# Nanobody variants against a glutathione S-transferase N-terminal domain

The target is the N-terminal domain of a glutathione S-transferase from Pseudomonadota.

Target sequence: MIKAVLLKIFREGVGGLMAFVSFLTSPRKIKRTPETQLLADKKVESMSLYQYFACPFCIKTRRAVHRLNIPMEYRDAQHRDSEHRNTLEQEGGQIKVPCLRIDHGDETTWLYESNDIIAYLNQQFDPSLEAALQQS

Starting nanobody sequence: EVQLVESGGGLVQPGGSLTLSCAASGFVFKINSMAWYRQAPGKKRELVAGINNVDRTNYMDSVKGRFTISRDNAKNSVYLQMNSLRAEDTAVYYCAAKDVLGNEYAQWGQGTLVTVSS

Predicted complex (target, then binder):
Amino acid sequence: MIKAVLLKIFREGVGGLMAFVSFLTSPRKIKRTPETQLLADKKVESMSLYQYFACPFCIKTRRAVHRLNIPMEYRDAQHRDSEHRNTLEQEGGQIKVPCLRIDHGDETTWLYESNDIIAYLNQQFDPSLEAALQQS
Amino acid sequence: EVQLVESGGGLVQPGGSLTLSCAASGFVFKINSMAWYRQAPGKKRELVAGINNVDRTNYMDSVKGRFTISRDNAKNSVYLQMNSLRAEDTAVYYCAAKDVLGNEYAQWGQGTLVTVSS
Repeated sequence: MIKAVLLKIFREGVGGLMAFVSFLTSPRKIKRTPETQLLADKKVESMSLYQYFACPFCIKTRRAVHRLNIPMEYRDAQHRDSEHRNTLEQEGGQIKVPCLRIDHGDETTWLYESNDIIAYLNQQFDPSLEAALQQS
Repeated sequence: EVQLVESGGGLVQPGGSLTLSCAASGFVFKINSMAWYRQAPGKKRELVAGINNVDRTNYMDSVKGRFTISRDNAKNSVYLQMNSLRAEDTAVYYCAAKDVLGNEYAQWGQGTLVTVSS
């Protein structure tokens, strides 16, 4: 009982410190023309990121999103009775964060693993990488 | 840079089997739909088989029951197992990908040649 409480406090304290440092050291945002920013904003409307605020992998992912300068919808799945946690479990298939939800037509894709999420978002939203996707 | 590299084609007798492979790089493979197309000389390119990111498959009517599409996300690869091959299956085969946002990738110049002949 006491050891479990102390471990939980330590984990959340370390995560909170990491989140605070991450906020203070936010990466520089890319800049777009108003026209291309509108296109990026519309594209990200189909996406949402299920995450925990203080999770190191979620912090890494949010830093990548911040750099991409897109208005990602964040959904907190940490609290046990959260609607987002229930949706992540039932529709995504597992309670694991970060997870990127992509809605496309009548279907939804759930992409797990922070490195895959970051790679995908860079390919969709980083102007230097977007041209590579259009080449074919 | 997106790359799709087909392999596994060759000369085979009618009734024989071949397995085609496509190695992909330059994109997050596991969320894409993958497909095999073929083009015989003087004919239009046609969709042979497809597999989406949750392993749902579809096939053209003439290959149902003979061809099987599969994928291995750990190897960033898609496969086409071709059984009971017929002369009409002779073509250059290509793989292609489509991501969930509608971006399409294909390299229609290379492919892998399958020849079914006695």

The site on the target joins strand residues, including M47, I102, H104, T109 and L111, with helical residues, including K43, D116, A119, Y120, Q123, Q124 and L133. The nanobody meets it through CDR1 and CDR3. Numbering is sequential along each chain and follows no antibody scheme.

All structures here are computed, and the effects on binding are predicted from them, not measured.

## 1. A106G

The binder's A106, in CDR3, only grazes target S136. Replacing it with glycine is predicted to be beneficial. G106 lightly touches target Q135 and S136, and binder V2 gains contact with target A132. A smaller, more flexible residue may let the nanobody settle against the target's C-terminal end. A106G is carried forward.

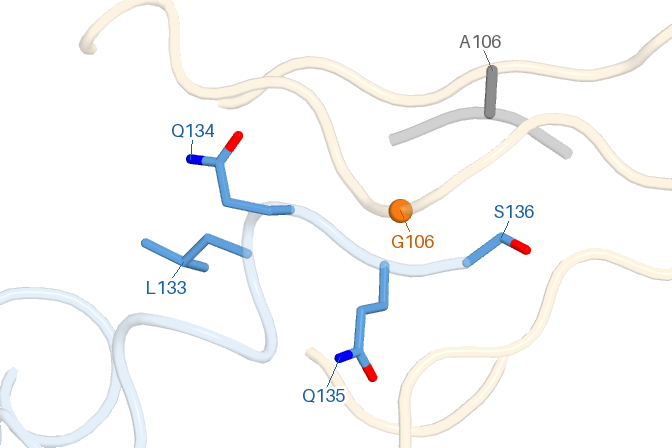
A106G near target Q135 and S136, with the old side chain in gray, the new in orange and target residues in blue. Each close-up shows one of several predicted models, with close polar atoms joined by dashes; a bond that most other predictions lack is treated as absent in the text.

## 2. V28L and N103P

In CDR1, V28 rests against target A119 and Y120, while N103 in CDR3 hydrogen-bonds to target Q124. With leucine and proline in their places, predicted affinity is much lower. The nanobody cannot be placed reliably. Leucine may crowd the helix, or proline may distort CDR3, but the effects cannot be separated.

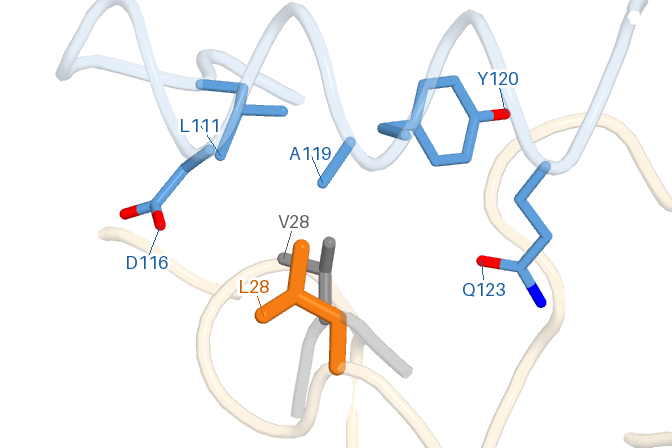
V28L beside target D116, A119 and Y120.

## 3. I31W and N103L

This candidate puts tryptophan at binder I31, which contacts target T109, L111 and Y120, and leucine at N103, the partner of target Q124. The predicted effect is negative, and the binding geometry is uncertain. Either the indole's bulk or leucine's inability to form the side-chain hydrogen bond could be responsible.

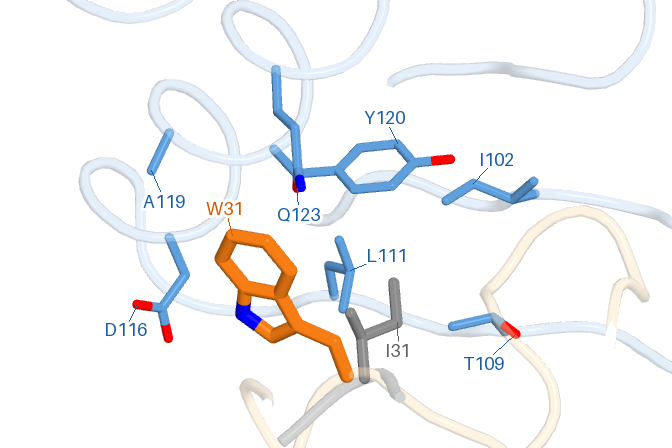
I31W among target T109, L111 and Y120.

## 4. D99W and Y105F

In CDR3, D99 hydrogen-bonds to target Q124, and Y105 lies against target L133. Replacing them with tryptophan and phenylalanine is predicted to be strongly deleterious. No dependable model of the complex emerges. Exchanging a small acid for a large ring is the more drastic change, though losing the tyrosine hydroxyl may also matter.

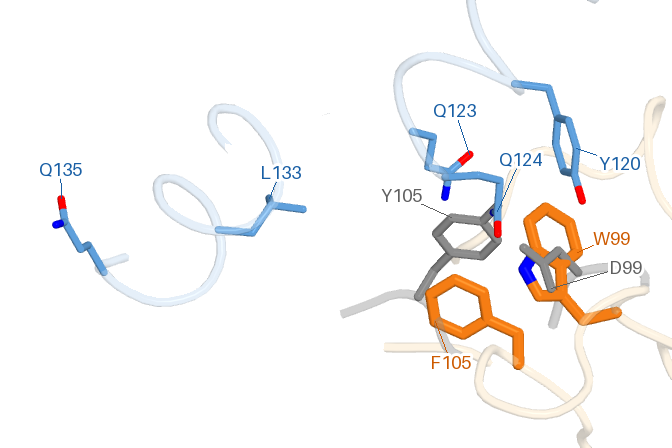
D99W and Y105F with target Y120, Q124 and L133.

## 5. V100I

The binder's V100 sits on target strand residues I102, H104 and T109. Isoleucine adds a single carbon. Predicted affinity is far lower, and the new contacts cannot be assigned with confidence. The result suggests little spare room between CDR3 and the strands.

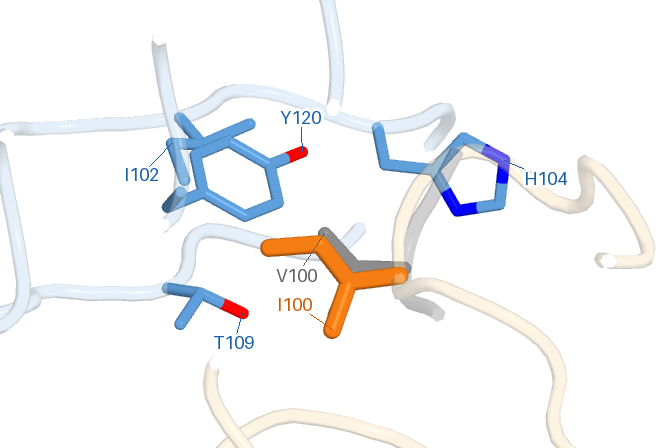
V100I facing target I102, H104 and T109.

## 6. D99E

Glutamate lengthens binder D99, which bonds to target Q124, while keeping its charge. The predicted effect is strongly negative, with no well-defined binding orientation. Negative charge alone appears insufficient, and the reach of the carboxylate probably matters.

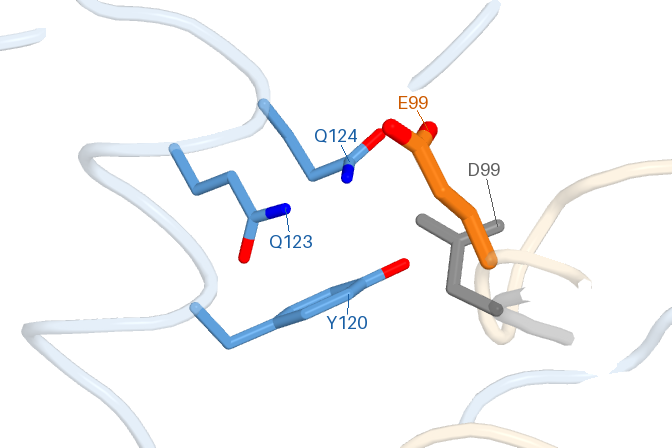
D99E near target Y120, Q123 and Q124.

## 7. V100P

Proline replaces binder V100 where it meets target I102, H104 and T109. Predicted affinity is much higher. P100 keeps those partners, while binder D99 now rests against target Y120 and hydrogen-bonds to it, and binder L101 reaches target M47. The framework's V2 loses target A132. Proline's compact ring plausibly holds CDR3 in a shape that positions its neighbours well without adding bulk. V100P joins A106G in the best design so far.

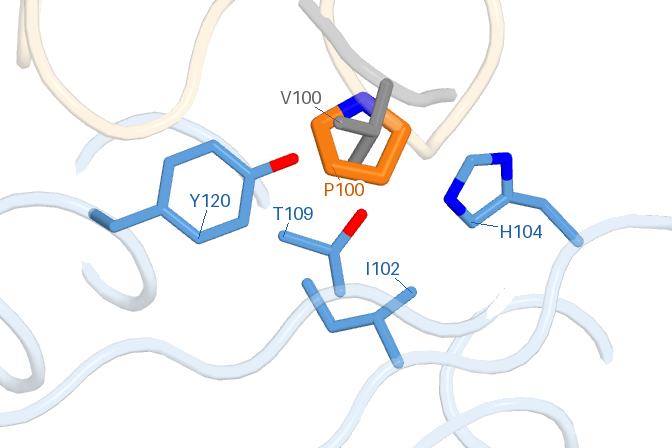
V100P with target I102, H104, T109 and Y120.

## 8. F27M and Y105I

Binder F27, in CDR1, brushes target Q123 and L133, and binder Y105 leans on that same leucine. Methionine and isoleucine at these positions are predicted to be strongly deleterious. The model leaves the interface unresolved. One or both aromatic rings may support loop shape or help cover the target leucine.

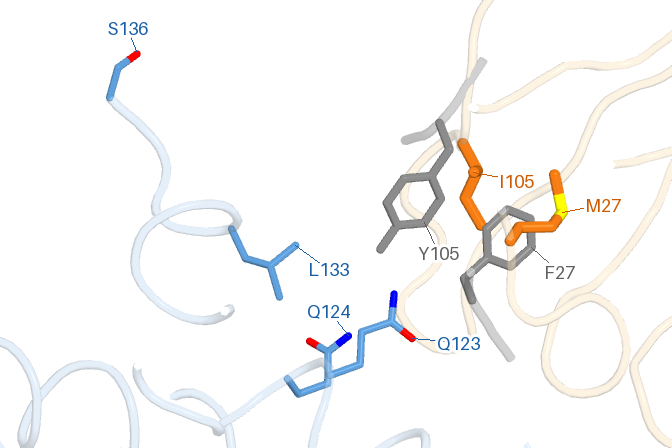
F27M and Y105I near target Q123 and L133.

## 9. D99S

Binder D99 now hydrogen-bonds to target Y120 and Q124 and lies against the tyrosine. With serine there, predicted affinity is much lower, and the nanobody's placement is uncertain. A short, neutral hydroxyl probably cannot reproduce the carboxylate's bonding.

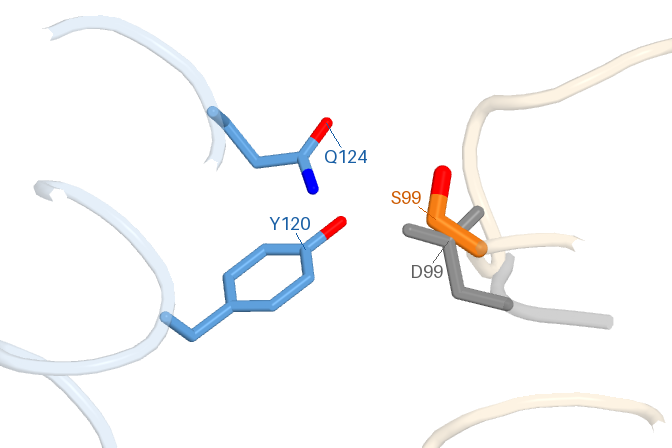
D99S beside target Y120 and Q124.

## 10. F27L and N103H

Leucine replaces binder F27, in light contact with target Q123 and L133, and histidine replaces binder N103, bonded to target Q124. The predicted effect is negative. L27 only skims target Q123, H103 brushes target K43 and Q124 without the hydrogen bond, and binder D99 fits less closely against target Y120. These losses may explain the decline, but neither replacement is tested alone.

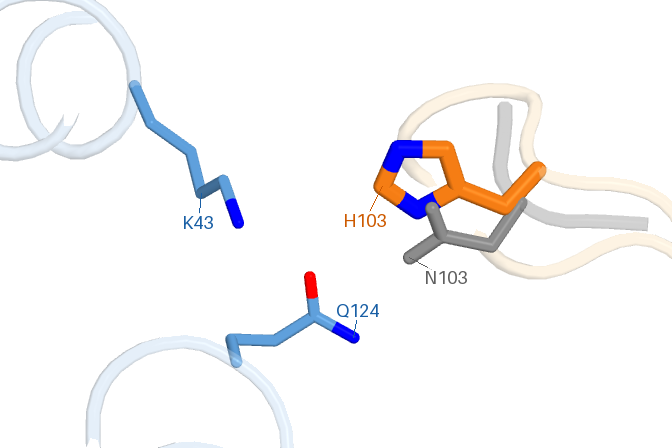
N103H near target K43 and Q124.

## 11. P100G and L101I

In CDR3, P100 contacts target I102, H104 and T109, and L101 contacts target K43, M47, Y120 and Q124. Changing them to glycine and isoleucine is predicted to be strongly deleterious, and yields no trustworthy arrangement of the complex. Glycine may loosen the loop, while isoleucine's branching near the backbone may fit poorly.

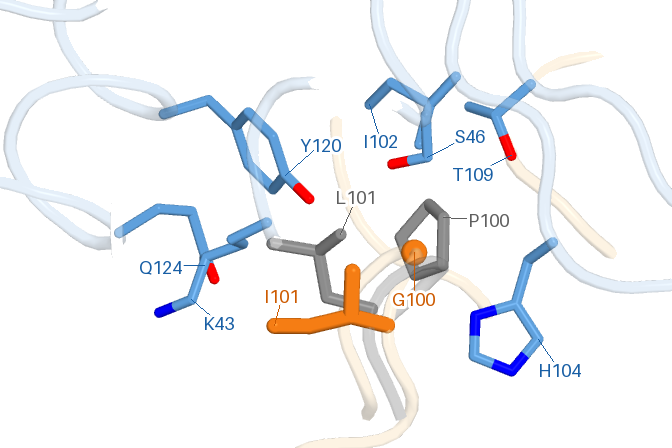
P100G and L101I with target K43, I102, H104, T109 and Y120.

## 12. N32F

The binder's N32, in CDR1, has no persistent target contact. With phenylalanine there, the predicted effect is strongly negative. Binder F32 and P100 both meet target Y120, and L101 gains contact with target I102 and a backbone hydrogen bond to target H104. However, binder D99 loses its hydrogen bond and packing with Y120, and binder K30 leaves target L111. The new ring may displace a polar interaction worth more than the added contacts.

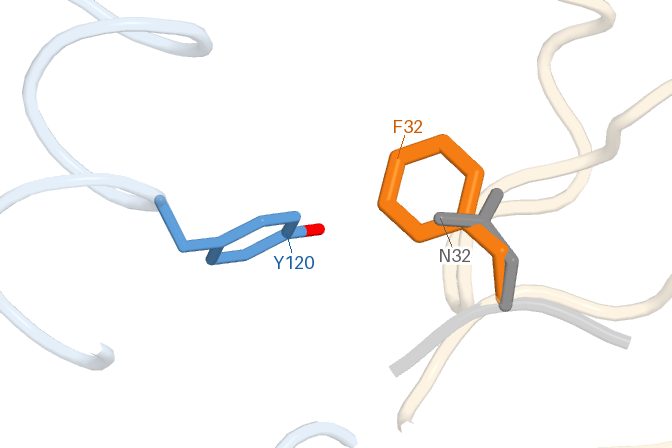
N32F beside target Y120.

## 13. N32F and N103D

This candidate pairs phenylalanine at binder N32, which lacks a steady partner, with aspartate at binder N103, which bonds to target Q124. Predicted affinity is higher than for the best design so far.

D103 hydrogen-bonds to target H104, F32 only grazes target Y120, and binder D99 keeps its hold on that tyrosine. Binder L101 gains the same contacts as in candidate 12, while binder K30 and Y105 lose target L111 and L133, respectively. Only N103D separates the two candidates, so it accounts for the reversal, perhaps by anchoring CDR3 at the histidine. Whether F32 helps in this setting is unknown. Both replacements are carried forward.

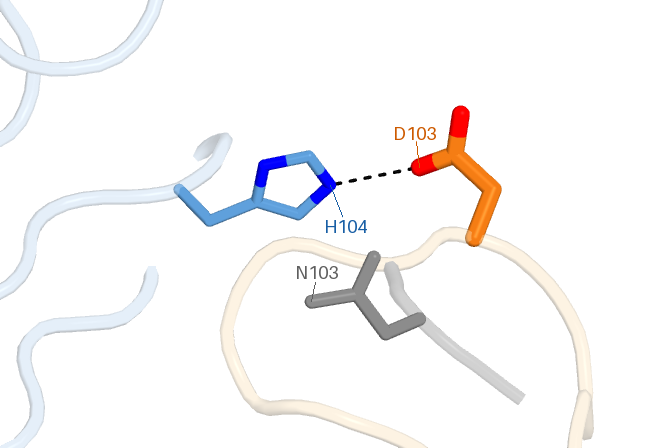
N103D with target H104.

## 14. D99G

Glycine removes the side chain of binder D99, which bonds to target Y120 and Q124. This is predicted to be deleterious. G99 makes no lasting target contact, and binder D103 loses its bond to target H104, suggesting that D99 also helps organize the rest of CDR3.

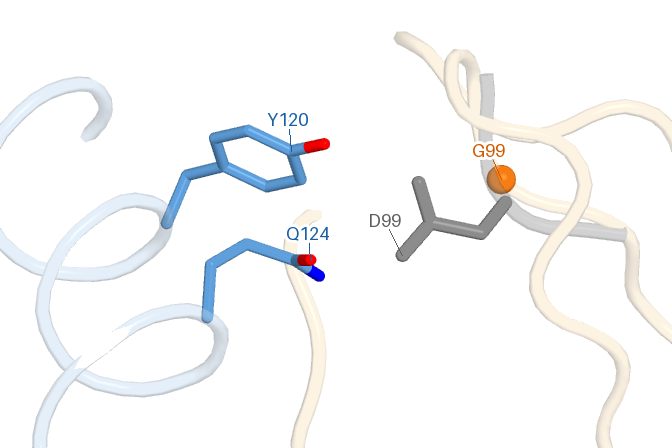
D99G near target Y120 and Q124.

## 15. D99R

Arginine puts a long, positive side chain at binder D99, the partner of target Y120 and Q124. Predicted affinity is far lower, and no reliable interface is modelled. Arginine is probably too large, and it cannot accept hydrogen bonds as aspartate does.

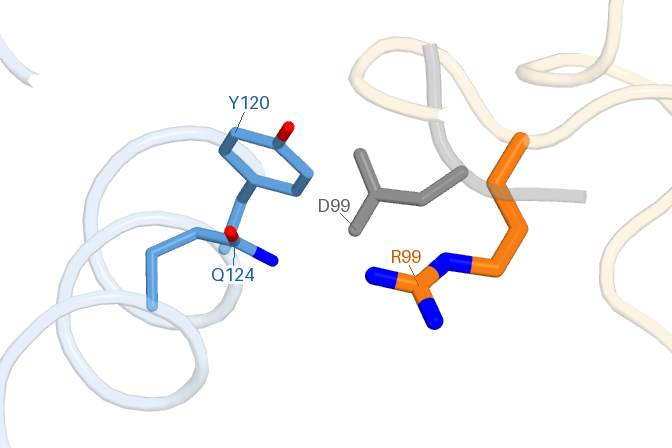
D99R facing target Y120 and Q124.

## 16. G26Q

The binder's G26, in CDR1, makes a backbone hydrogen bond to target Q123. The predicted effect of glutamine here is strongly negative. Q26 retains only a glancing contact with Q123, and binder V2 loses target L133. Binder K30 regains target L111, while binder N53 meets target T109 and bonds to the backbone of target W110. These gains apparently do not compensate, and glycine may permit the backbone geometry that the Q123 bond needs.

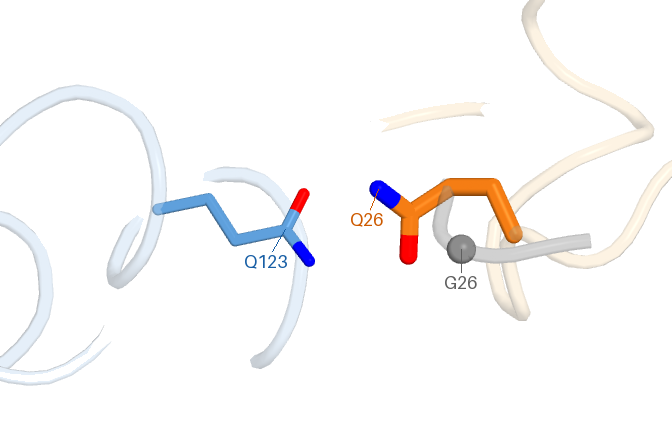
G26Q beside target Q123.

## 17. D99S

Serine again replaces binder D99 at target Y120 and Q124, now with F32 and D103 in the nanobody. It is predicted to be strongly deleterious, and the binding mode is undetermined. The added bond to target H104 does not seem to make this aspartate dispensable.

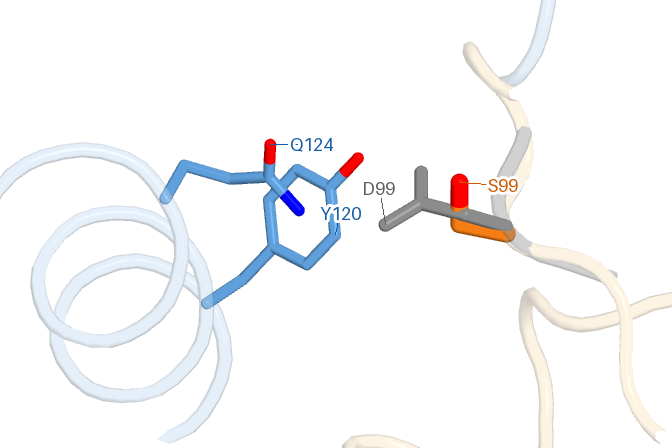
D99S with target Y120 and Q124.

## What this target wants from a binder

The best design overall is candidate 13, carrying N32F, V100P, N103D and A106G. Its predicted affinity is much higher than that of the starting nanobody, and its interface is modelled with confidence.

Final sequence: EVQLVESGGGLVQPGGSLTLSCAASGFVFKIFSMAWYRQAPGKKRELVAGINNVDRTNYMDSVKGRFTISRDNAKNSVYLQMNSLRAEDTAVYYCAAKDPLGDEYGQWGQGTLVTVSS

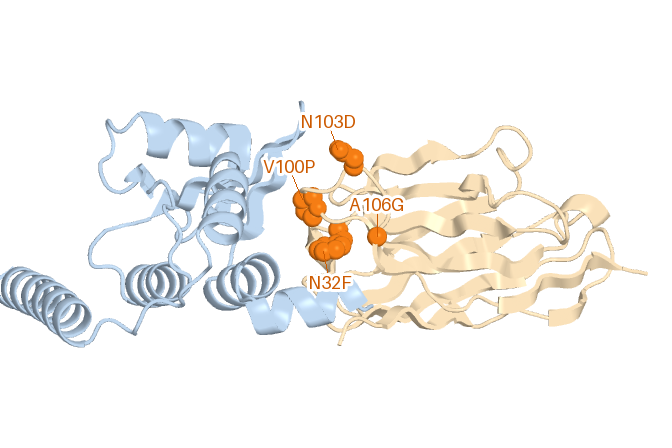
The final complex, with the target in pale blue, the binder in pale orange and side chains that differ from the start as orange spheres.

The predictions favor a precisely shaped CDR3. Binder position 99 prefers aspartate, which bonds to target Y120 and Q124, over every alternative tried. Position 100 favors a compact, rigid proline against target T109. Beside it, L101 contacts target K43, M47 and I102 and bonds through its backbone to target H104. Aspartate at binder position 103 engages the same histidine and is favored at least alongside F32. Glycine is preferred to alanine at 106.

In CDR1, the predictions favor keeping G26 for its backbone bond to target Q123. The aliphatic V28 and I31 cover target L111 and Y120, and K30 forms a salt bridge with target D116, though no single replacement tests these roles. At the edge of the site, binder V2 and Q107 engage target L133.

The changes to avoid, on these predictions, are replacing binder D99, enlarging position 100, putting glutamine at 26 and introducing F32 without D103. Even conservative replacements can be costly here, and extra contacts tend not to pay when the hydrogen bonds to target Y120 or Q123 are lost.